A lysine on a loop of the target, CTP pyrophosphohydrolase, was the most distinctive residue of this site: both domains of an antibody Fv, VH and VL, met around it. All structures and binding outcomes described here came from computation, and none was measured.

Target sequence: MTEDTRIRMKFKPKRIFQMRVAGIAFRDGHVLVHRATHEKFWSFPGGRAEMGEQSQETLAREMVEELGVEAKVGRLLWVVENFFHYEGKDWHELGFYYLMELPEIFPFHEENIVHRMQDGKHPLEFRWARATTESLTQLDIPPYFIAGQIENLPASVQHVVWDDRNLDDK

Starting design: VH: EVQLVQSGAEVKKPGSSVKVSCKASGYTFTSYFMSWVRQAPGQGLEWMGEINLEDGFTYYAQKFQGRVTITADESTSTAYMELSSLRSEDTAVYYCARESTETPALDYWGQGTLVTVSS VL: NFMLTQPHSVSESPGKTVTISCTRSSGSIILATIQWYQQRPGSAPTTVIYRNTNRPSGVPDRFSGSIDSSSNSASLTISGLKTEDEADYYCQSSRSYQNLKVFGGGTKLTVL

Predicted complex (target, then binder):
């Protein structure tokens, strides 16, 4: 083990850039979401890209690492310039959101946690949430625009600038 | 049984600081968030800030940024809120309130601490 | 920054239904979750609704919450009013990863 190649850069004071790739998996009118058990919000499964890695490869690798399955990576839905404040830092995130398909052997349940794994210090738990604006809004899933589009996905990739630092200003 | 027991009422002069404590019992202290909410006489609730007791990160309402400090002592299961540069309009009941990560809401509240700021 | 506006007071007779509104001044109501708290005189608040529509254990099903995106508001509805429901009610908006919380101004419910 020699070098961390994950695309996450730190700048003074307390500013972070990262590249994240996440997947939207549908099954039986639901989407897969996860949560670190010490946090209050849910998010779509994914992880940080590594130097030299194509984003489809990032998603496939992360699904093996987190779920132990080979995901089929589909079309790109959103490329997001995501700006938010979190853990006392200002984040600048480049996010890629793909459709993906999970193997049938990956469990499904309408309400229960279907998978758990240890990601560093905190467990992650995974569940299927109804693919509706109402359901995703209740789970507080950033970036928040996705809840508004989950019932009517874009026909072609959309570039989105989502600045969460200023949403409450108008 | 979950309990949040706060320190007693205080009378303070303008320009001074106050530090209110909130001792938790009946649950795993570090598995929750702790918020501080105040209520001036005859007025509504006002969120001041919170601490994630798992990682120690703090979050403050813009109005209080720079005047409020929220801390905790894990060994005594006690959270603290310190408000500096006190003014008469800071006269209020100050509450601590716990928040679960699984069902986010302020589910258990302390009894409240009256802080009176007068000359 | 945004505000949550509630009517200052509402009143209704025992057995009837009341609805308390909570209107968000800027940004969409669906960008955060809405909680509702009940505060009786001399007491700390208690939760009656969390995440828009959910009731904590022990809260009667005559309390319900809803969201209306077209009016950019949330509502608390209390059916079958009882005199014990007389209290102040606060809505509260939360955005989880920024941990920002905003309370509405509160509504005094009188049951006559």
């Amino acid at each position: 083990m020699t070098e961390d190649t994950r695309i996450r850069m730190k700048f003074k004071p307390k500013r972070i850039f990262q590249m994240r790739v996440a997947g939207i998996a549908f099954r039986d009118g639901h989407v897969l979401v996860h949560r670190a058990t010490h946090e209050k919000f849910w998010s779509f499964p994914g992880g940080r890209a590594e130097m030299g890695e194509q984003s489809q490869e990032t998603l496939a690798r992360e699904m093996v690492e987190e779920l132990g399955v080979e995901a089929k990576v589909g079309r790109l839905l959103w490329v997001v310039e995501n700006f938010f404040h979190y853990e006392g830092k200002d984040w600048h995130e480049l996010g890629f959101y793909y459709l993906m398909e999970l193997p049938e052997i990956f469990p499904f349940h309408e309400e229960n946690i279907v998978h758990r794994m240890q990601d560093g210090k905190h467990p992650l738990e995974f569940r299927w949430a109804r693919a509706t604006t109402e359901s995703l809004t209740q789970l507080d899933i950033p970036p928040y625009f996705i809840a508004g589009q989950i019932e009517n996905l874009p026909a072609s990739v959309q570039h989105v600038v989502w600045d969460d630092r200023n949403l409450d200003d108008k | 049984e979950v309990q949040l027991v706060q320190s007693g009422a205080e009378v303070k002069k303008p320009g001074s600081s106050v530090k209110v404590s909130c001792k938790a019992s009946g649950y795993t202290f570090t598995s929750y968030f702790m918020s501080w909410v105040r209520q001036a006489p005859g007025q509504g609730l006002e969120w001041m800030g919170e601490i994630n007791l798992e990682d120690g990160f703090t979050y403050y309402a813009q109005k209080f940024q720079g005047r409020v400090t929220i801390t905790a002592d894990e060994s005594t299961s006690t959270a603290y809120m310190e408000l500096s540069s006190l003014r008469s309009e800071d006269t209020a009941v100050y509450y601590c309130a716990r928040e679960s990560t699984e069902t986010p809401a302020l589910d258990y509240w302390g009894q409240g601490t009256l802080v009176t700021v007068s000359s | 920054n945004f505000m949550l506006t509630q009517p200052h007071s509402v009143s209704e007779s025992p057995g009837k239904t009341v609805t308390i509104s909570c209107t968000r001044s800027s940004g969409s109501i669906i960008l955060a979750t809405i909680q509702w708290y009940q505060q009786r005189p001399g007491s700390a608040p208690t939760t009656v609704i969390y995440r828009n529509t959910n009731r904590p254990s022990g809260v009667p099903d005559r309390f319900s919450g809803s969201i209306d995106s077209s009016s950019n508001s949330a509502s608390l509805t209390i059916s079958g009013l009882k005199t014990e429901d007389e209290a102040d009610y606060y809505c509260q908006s939360s955005r989880s990863y920024q941990n920002l919380k905003v309370f509405g101004g509160g509504t005094k419910l009188t049951v006559l």

Numbering ran sequentially along each chain, with binder residues marked VH or VL. The lysine, target Lys40, formed salt bridges with VH Glu50 and VH Glu99. Elsewhere, VL covered the target from Gln138 to Tyr144 and reached its acidic C-terminal stretch. Each mutant was built on and compared with the baseline, the best design up to that point.

## Mutant 1: VL Arg95

VL p.Arg95Tyr greatly reduced predicted binding. This CDR-L3 arginine had formed salt bridges with target Asp164 and Asp168 while lying against Tyr144 and Leu167. The mutant could not be placed reliably, perhaps because a neutral ring cannot pair with the acids as arginine does.

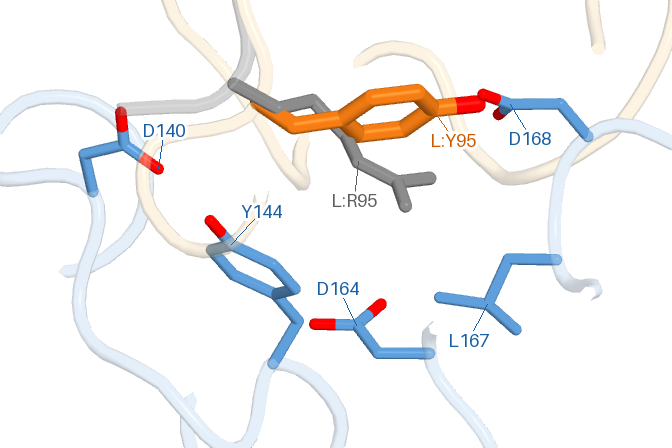
VL p.Arg95Tyr overlaid on the baseline pose near target Asp164 and Asp168, with the old side chain gray, the new one orange and target residues blue. The close-ups each come from a single predicted structure, whose polar contacts are dashed; the text follows the consensus of the predictions, so the two can differ.

## Mutant 2: VL Arg51

With VL p.Arg51Asn, the design ranked far worse. From CDR-L2, arginine had hydrogen-bonded to the target backbone at Lys40 and Gln138 and rested against Gln138. Asparagine was probably too short to reach, although no dependable structure emerged to show it.

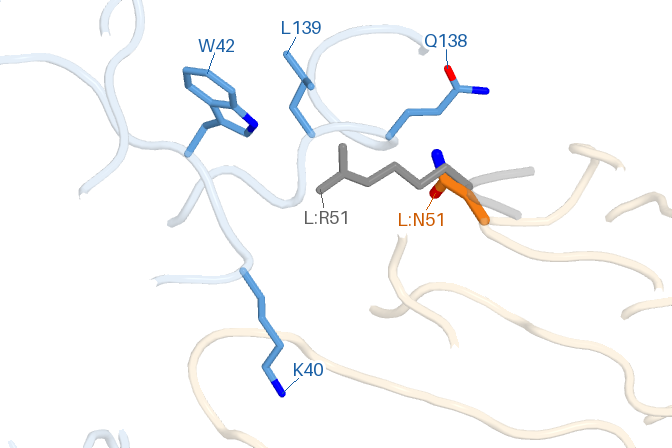
VL p.Arg51Asn with target Lys40, Trp42 and Gln138.

## Mutant 3: VL Gln98

VL p.Gln98Tyr was predicted to bind more weakly. The CDR-L3 glutamine had touched target Asp164 and hydrogen-bonded to its backbone. The mutant's placement was uncertain, but a rigid ring may have fitted less easily than the flexible amide.

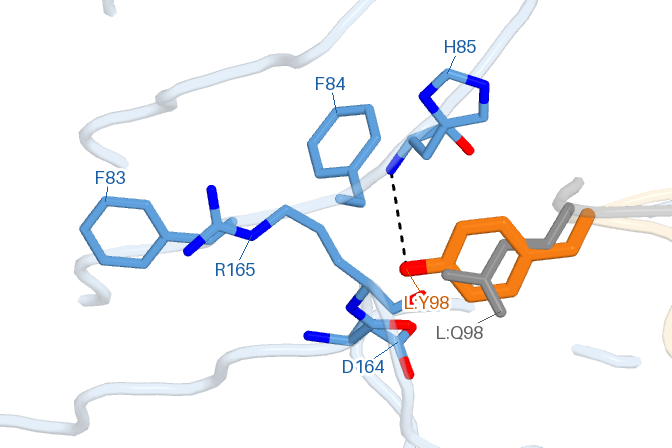
VL p.Gln98Tyr with target Phe84, His85 and Asp164.

## Mutant 4: VL Arg51

Predicted binding was much weaker with VL p.Arg51Thr. No trustworthy complex resulted. Like asparagine, threonine is short and uncharged, which suggested that polarity alone could not replace arginine against target Gln138.

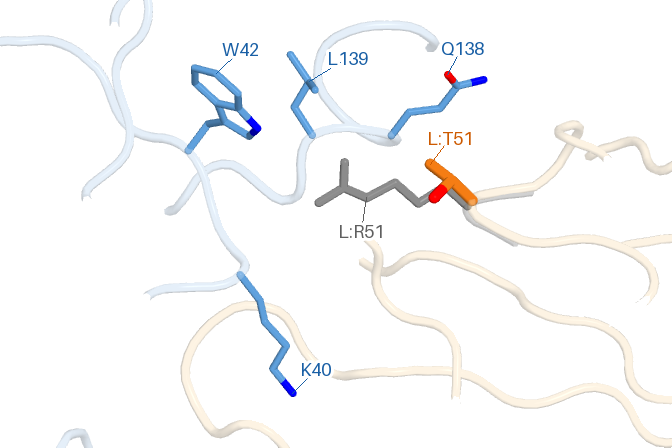
VL p.Arg51Thr overlaid on the baseline pose near target Lys40 and Gln138.

## Mutant 5: VL Arg95

The substitution VL p.Arg95Gln ranked far worse, and its binding mode was unresolved. Glutamine can donate hydrogen bonds but cannot form salt bridges with target Asp164 or Asp168. As with tyrosine, the missing charge was a plausible cause.

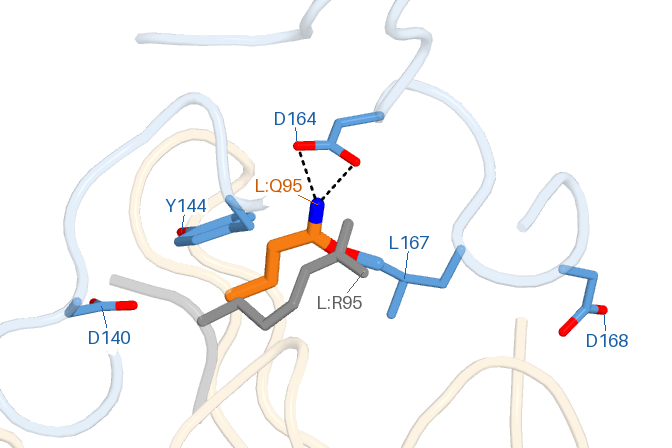
VL p.Arg95Gln with target Tyr144, Asp164 and Asp168.

## Mutant 6: VH Glu99 and VL Asn99

Together, VH p.Glu99Asn and VL p.Asn99Thr sharply reduced predicted binding. Both original residues had held target Lys40, the CDR-H3 glutamate by a salt bridge and the CDR-L3 asparagine by a hydrogen bond. Disturbing the lysine's partners may explain why no reliable complex emerged, but neither substitution was tested alone.

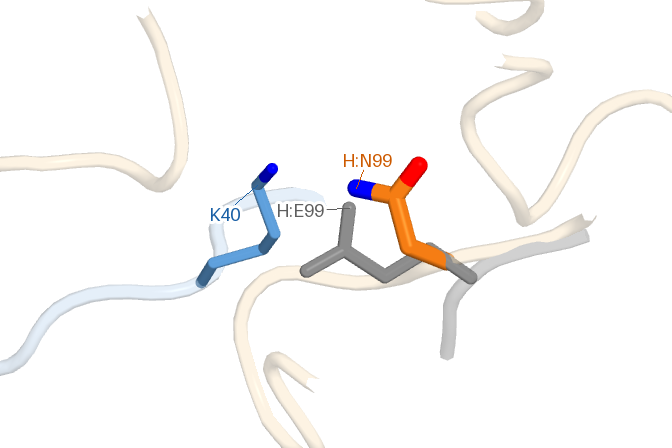
VH p.Glu99Asn overlaid on the baseline pose beside target Lys40.

## Mutant 7: VH Thr101 and VL Tyr97

The pair VH p.Thr101Asn and VL p.Tyr97Pro was predicted to bind far worse. The CDR-H3 threonine had hydrogen-bonded to target Arg35 and the Thr37 backbone. The CDR-L3 tyrosine had nestled among target Phe41, Phe84, Tyr86, Pro142 and Tyr144 and hydrogen-bonded to Asp164. Proline offers neither an aromatic ring nor a hydroxyl, but the mutant's structure was uncertain and the two effects could not be separated.

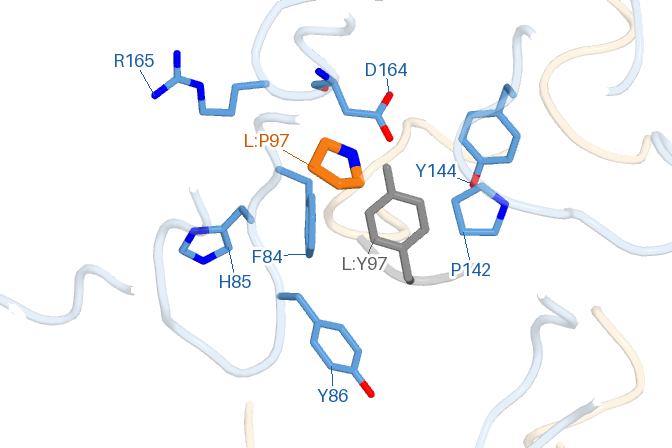
VL p.Tyr97Pro overlaid on the baseline pose among target Phe84, Tyr86, Pro142 and Tyr144.

## Mutant 8: VH Glu99 and VL Arg95

Combining VH p.Glu99Gln with VL p.Arg95Lys made predicted binding much weaker. The first removed a charge facing target Lys40. The second kept the charge facing target Asp164 and Asp168 but gave up arginine's broad guanidinium group. Either could have been why the Fv found no convincing position.

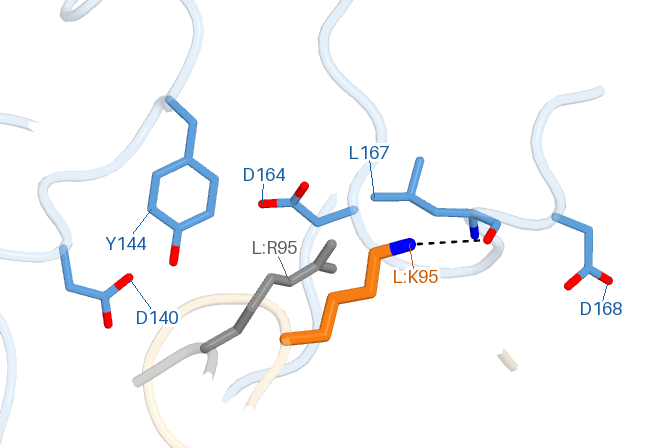
VL p.Arg95Lys with target Asp164, Leu167 and Asp168.

## Mutant 9: VH Glu102

VH p.Glu102Asp ranked worse. This CDR-H3 glutamate had only grazed target Arg35, and the shorter acid gave no dependable structure, so the contacts did not explain the loss.

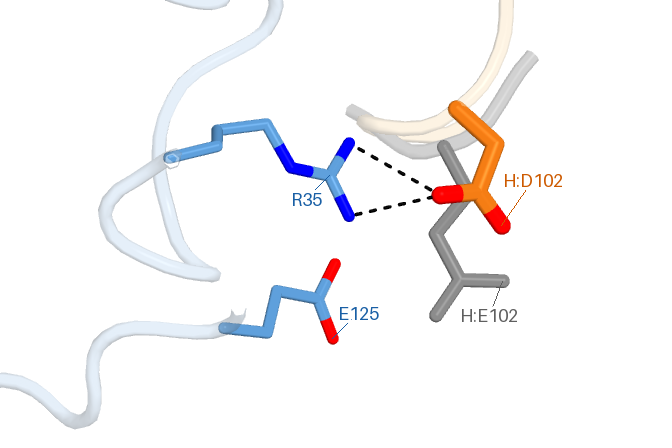
VH p.Glu102Asp with target Arg35 and Glu125.

## Mutant 10: VL Ala32

VL p.Ala32Gly greatly improved predicted binding and was carried forward as the baseline. In CDR-L1, alanine had brushed target Thr137, while glycine also lightly met Asp140 and Tyr144. Elsewhere, VL Gln98 gained a hydrogen bond to target Asp164 and VL Arg95 settled against target Asp168, although VL Leu31 left target Trp162 and VL Arg51 lost its bond to the target Lys40 backbone. Removing a methyl group may have given the loop room or flexibility to seat better.

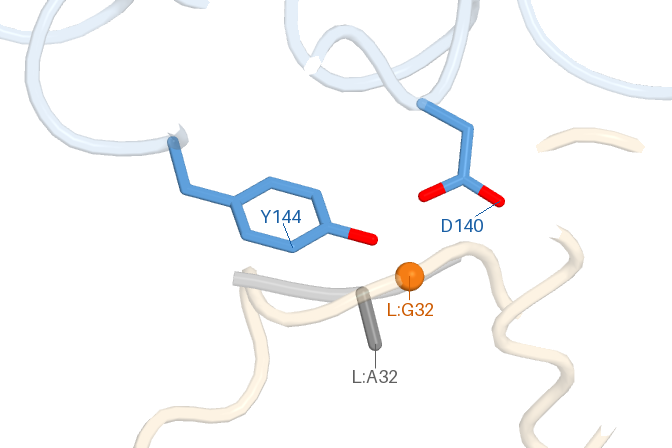
VL p.Ala32Gly with target Asp140 and Tyr144.

## Mutant 11: VH Ser100

Against the new baseline, VH p.Ser100Glu reduced predicted binding. Both side chains at this CDR-H3 position made only marginal contact with target Lys40. The cost may have been indirect, since VH Thr101 lost its contact with that lysine and VL Gln98 its hydrogen bond to target Asp164.

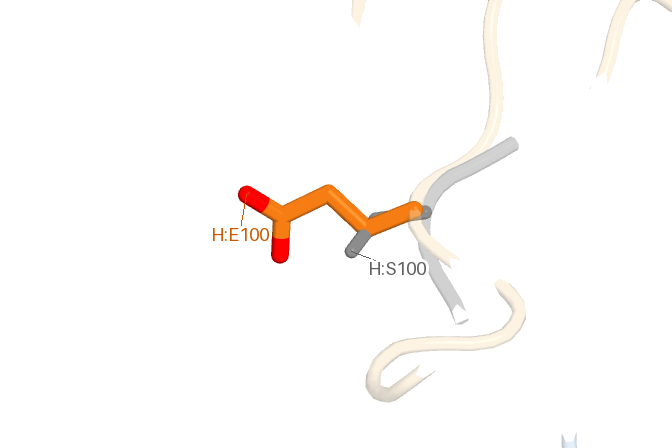
VH p.Ser100Glu, with no target residue near enough to be drawn.

## Mutant 12: VL Gly32 and VL Arg51

The mutant carrying VL p.Gly32Asp and VL p.Arg51Lys ranked far worse and could not be positioned with confidence. Aspartate added bulk and negative charge near target Asp140, while lysine may not have reproduced arginine's contacts with target Gln138. Their separate contributions remained unknown.

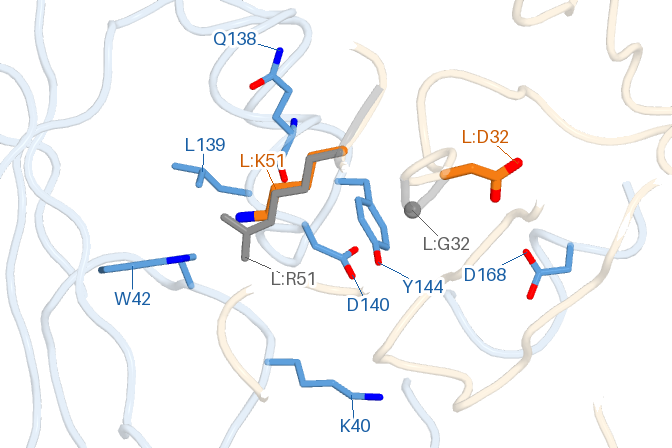
VL p.Gly32Asp and VL p.Arg51Lys overlaid on the baseline pose near target Gln138, Asp140 and Tyr144.

## Mutant 13: VL Thr33

VL p.Thr33Leu was predicted to bind much more weakly. The CDR-L1 threonine had rested on target Gln138, and leucine reached Asp140 as well. However, VL Arg51 no longer lay against target Gln138, and VL Gln98 lost its hydrogen bond to target Asp164. The larger, nonpolar side chain probably crowded a polar patch.

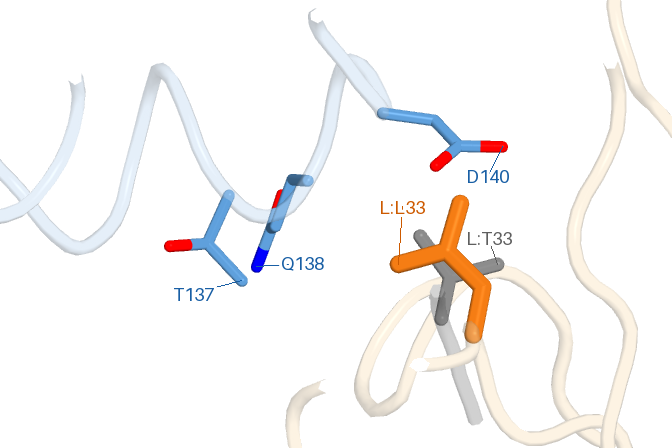
VL p.Thr33Leu with target Thr137, Gln138 and Asp140.

## Mutant 14: VH Phe33 and VL Gly32

Predicted binding was greatly reduced by VH p.Phe33Tyr with VL p.Gly32Ser. The CDR-H1 ring still lay against target Lys40, while serine, like the earlier alanine, brushed only Thr137. Several shifts seen with glycine were reversed, including the close contact of VL Arg95 with target Asp168. This pointed toward the serine, though the tyrosine could not be excluded.

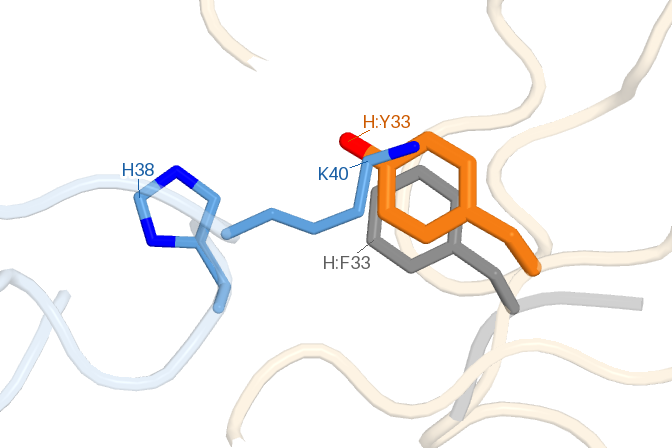
VH p.Phe33Tyr with target His38 and Lys40.

## Mutant 15: VL Ser96 and VL Gln98

VL p.Ser96Arg with VL p.Gln98Asn, both in CDR-L3, ranked worse. Arginine gained a hydrogen bond to the target Lys40 backbone but gave up serine's side-chain bond to Asp140 and its contact with Phe41. Asparagine bonded to target Asp168, whereas glutamine had bonded to Asp164. The new contacts apparently did not make up for the old.

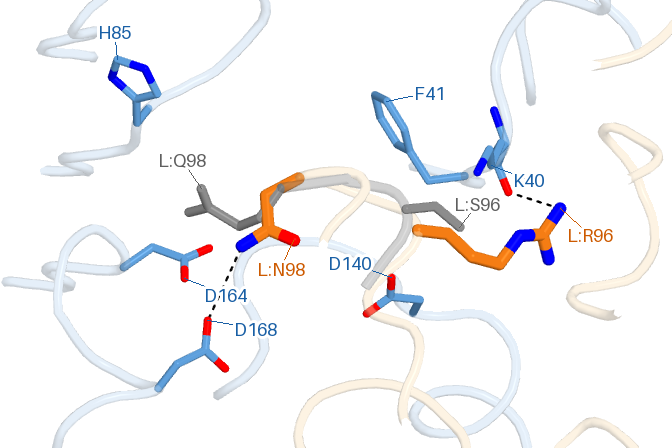
VL p.Ser96Arg and VL p.Gln98Asn with target Lys40, Asp140, Asp164 and Asp168.

## Mutant 16: VH Glu54 and VL Leu31

With VH p.Glu54Tyr and VL p.Leu31Tyr, the design was predicted to bind more tightly, and both substitutions were kept. The CDR-H2 tyrosine preserved glutamate's contacts with target His38 and His122, including the hydrogen bond to His122. The CDR-L1 tyrosine retained target Tyr144 and Leu167 and added Trp162. Broader aromatic packing may have outweighed losses that included the salt bridge from VL Arg95 to target Asp164, but neither tyrosine could be credited alone.

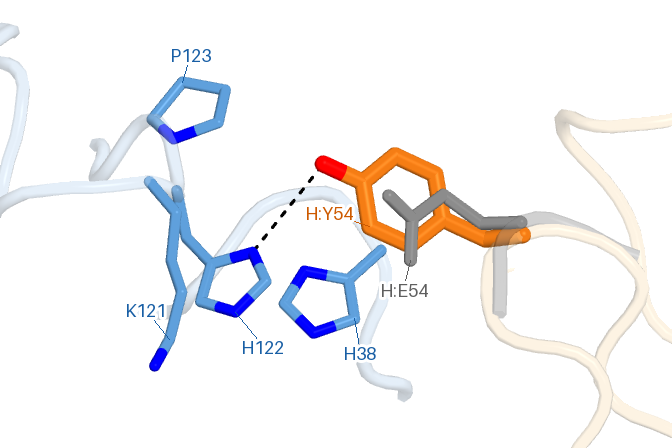
VH p.Glu54Tyr with target His38, Lys121 and His122.

## What the target wanted

The best design combined VL p.Ala32Gly, VL p.Leu31Tyr and VH p.Glu54Tyr. It ranked far better than the start, and its interface was modelled with confidence.

Final design: VH: EVQLVQSGAEVKKPGSSVKVSCKASGYTFTSYFMSWVRQAPGQGLEWMGEINLYDGFTYYAQKFQGRVTITADESTSTAYMELSSLRSEDTAVYYCARESTETPALDYWGQGTLVTVSS VL: NFMLTQPHSVSESPGKTVTISCTRSSGSIIYGTIQWYQQRPGSAPTTVIYRNTNRPSGVPDRFSGSIDSSSNSASLTISGLKTEDEADYYCQSSRSYQNLKVFGGGTKLTVL

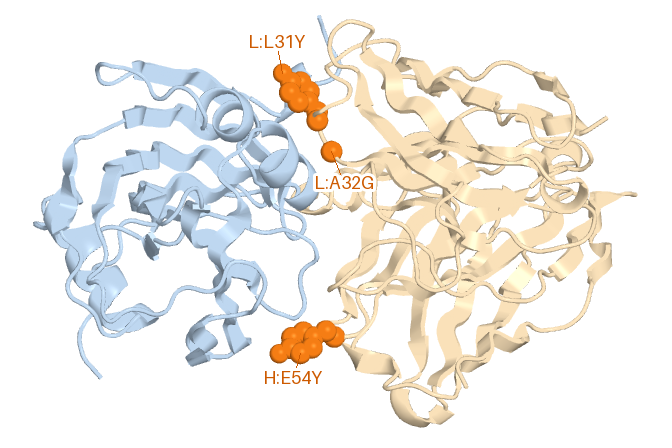
The final complex, with the target pale blue, the binder pale orange and side chains that differ from the start as orange spheres.

The predictions favored a binder that surrounded target Lys40 with acids, VH Glu50 and VH Glu99, and with the rings of VH Phe33 and VH Pro104, while VH Thr101 hydrogen-bonded to target Arg35 and Thr37. They favored long, positive side chains in VL Arg51, against target Gln138, and VL Arg95, paired with target Asp168. In the best design, VL Tyr97 and VL Tyr31 covered the hydrophobic surface around target Tyr144, and VH Tyr54 met the target histidines. The polar VL Ser96 and VL Gln98 supplied hydrogen bonds to target Asp140 and Asp164.

Near target Gln138 and Asp140, the predictions favored small residues, VL Gly32 and VL Thr33. They disfavored neutral replacements for either arginine, extra bulk at VL 33 or VL 98, glutamate at VH 100 and a shorter acid at VH 102. On the weaker evidence of paired substitutions, they also disfavored neutralizing VH Glu99 or removing the aromatic ring of VL Tyr97.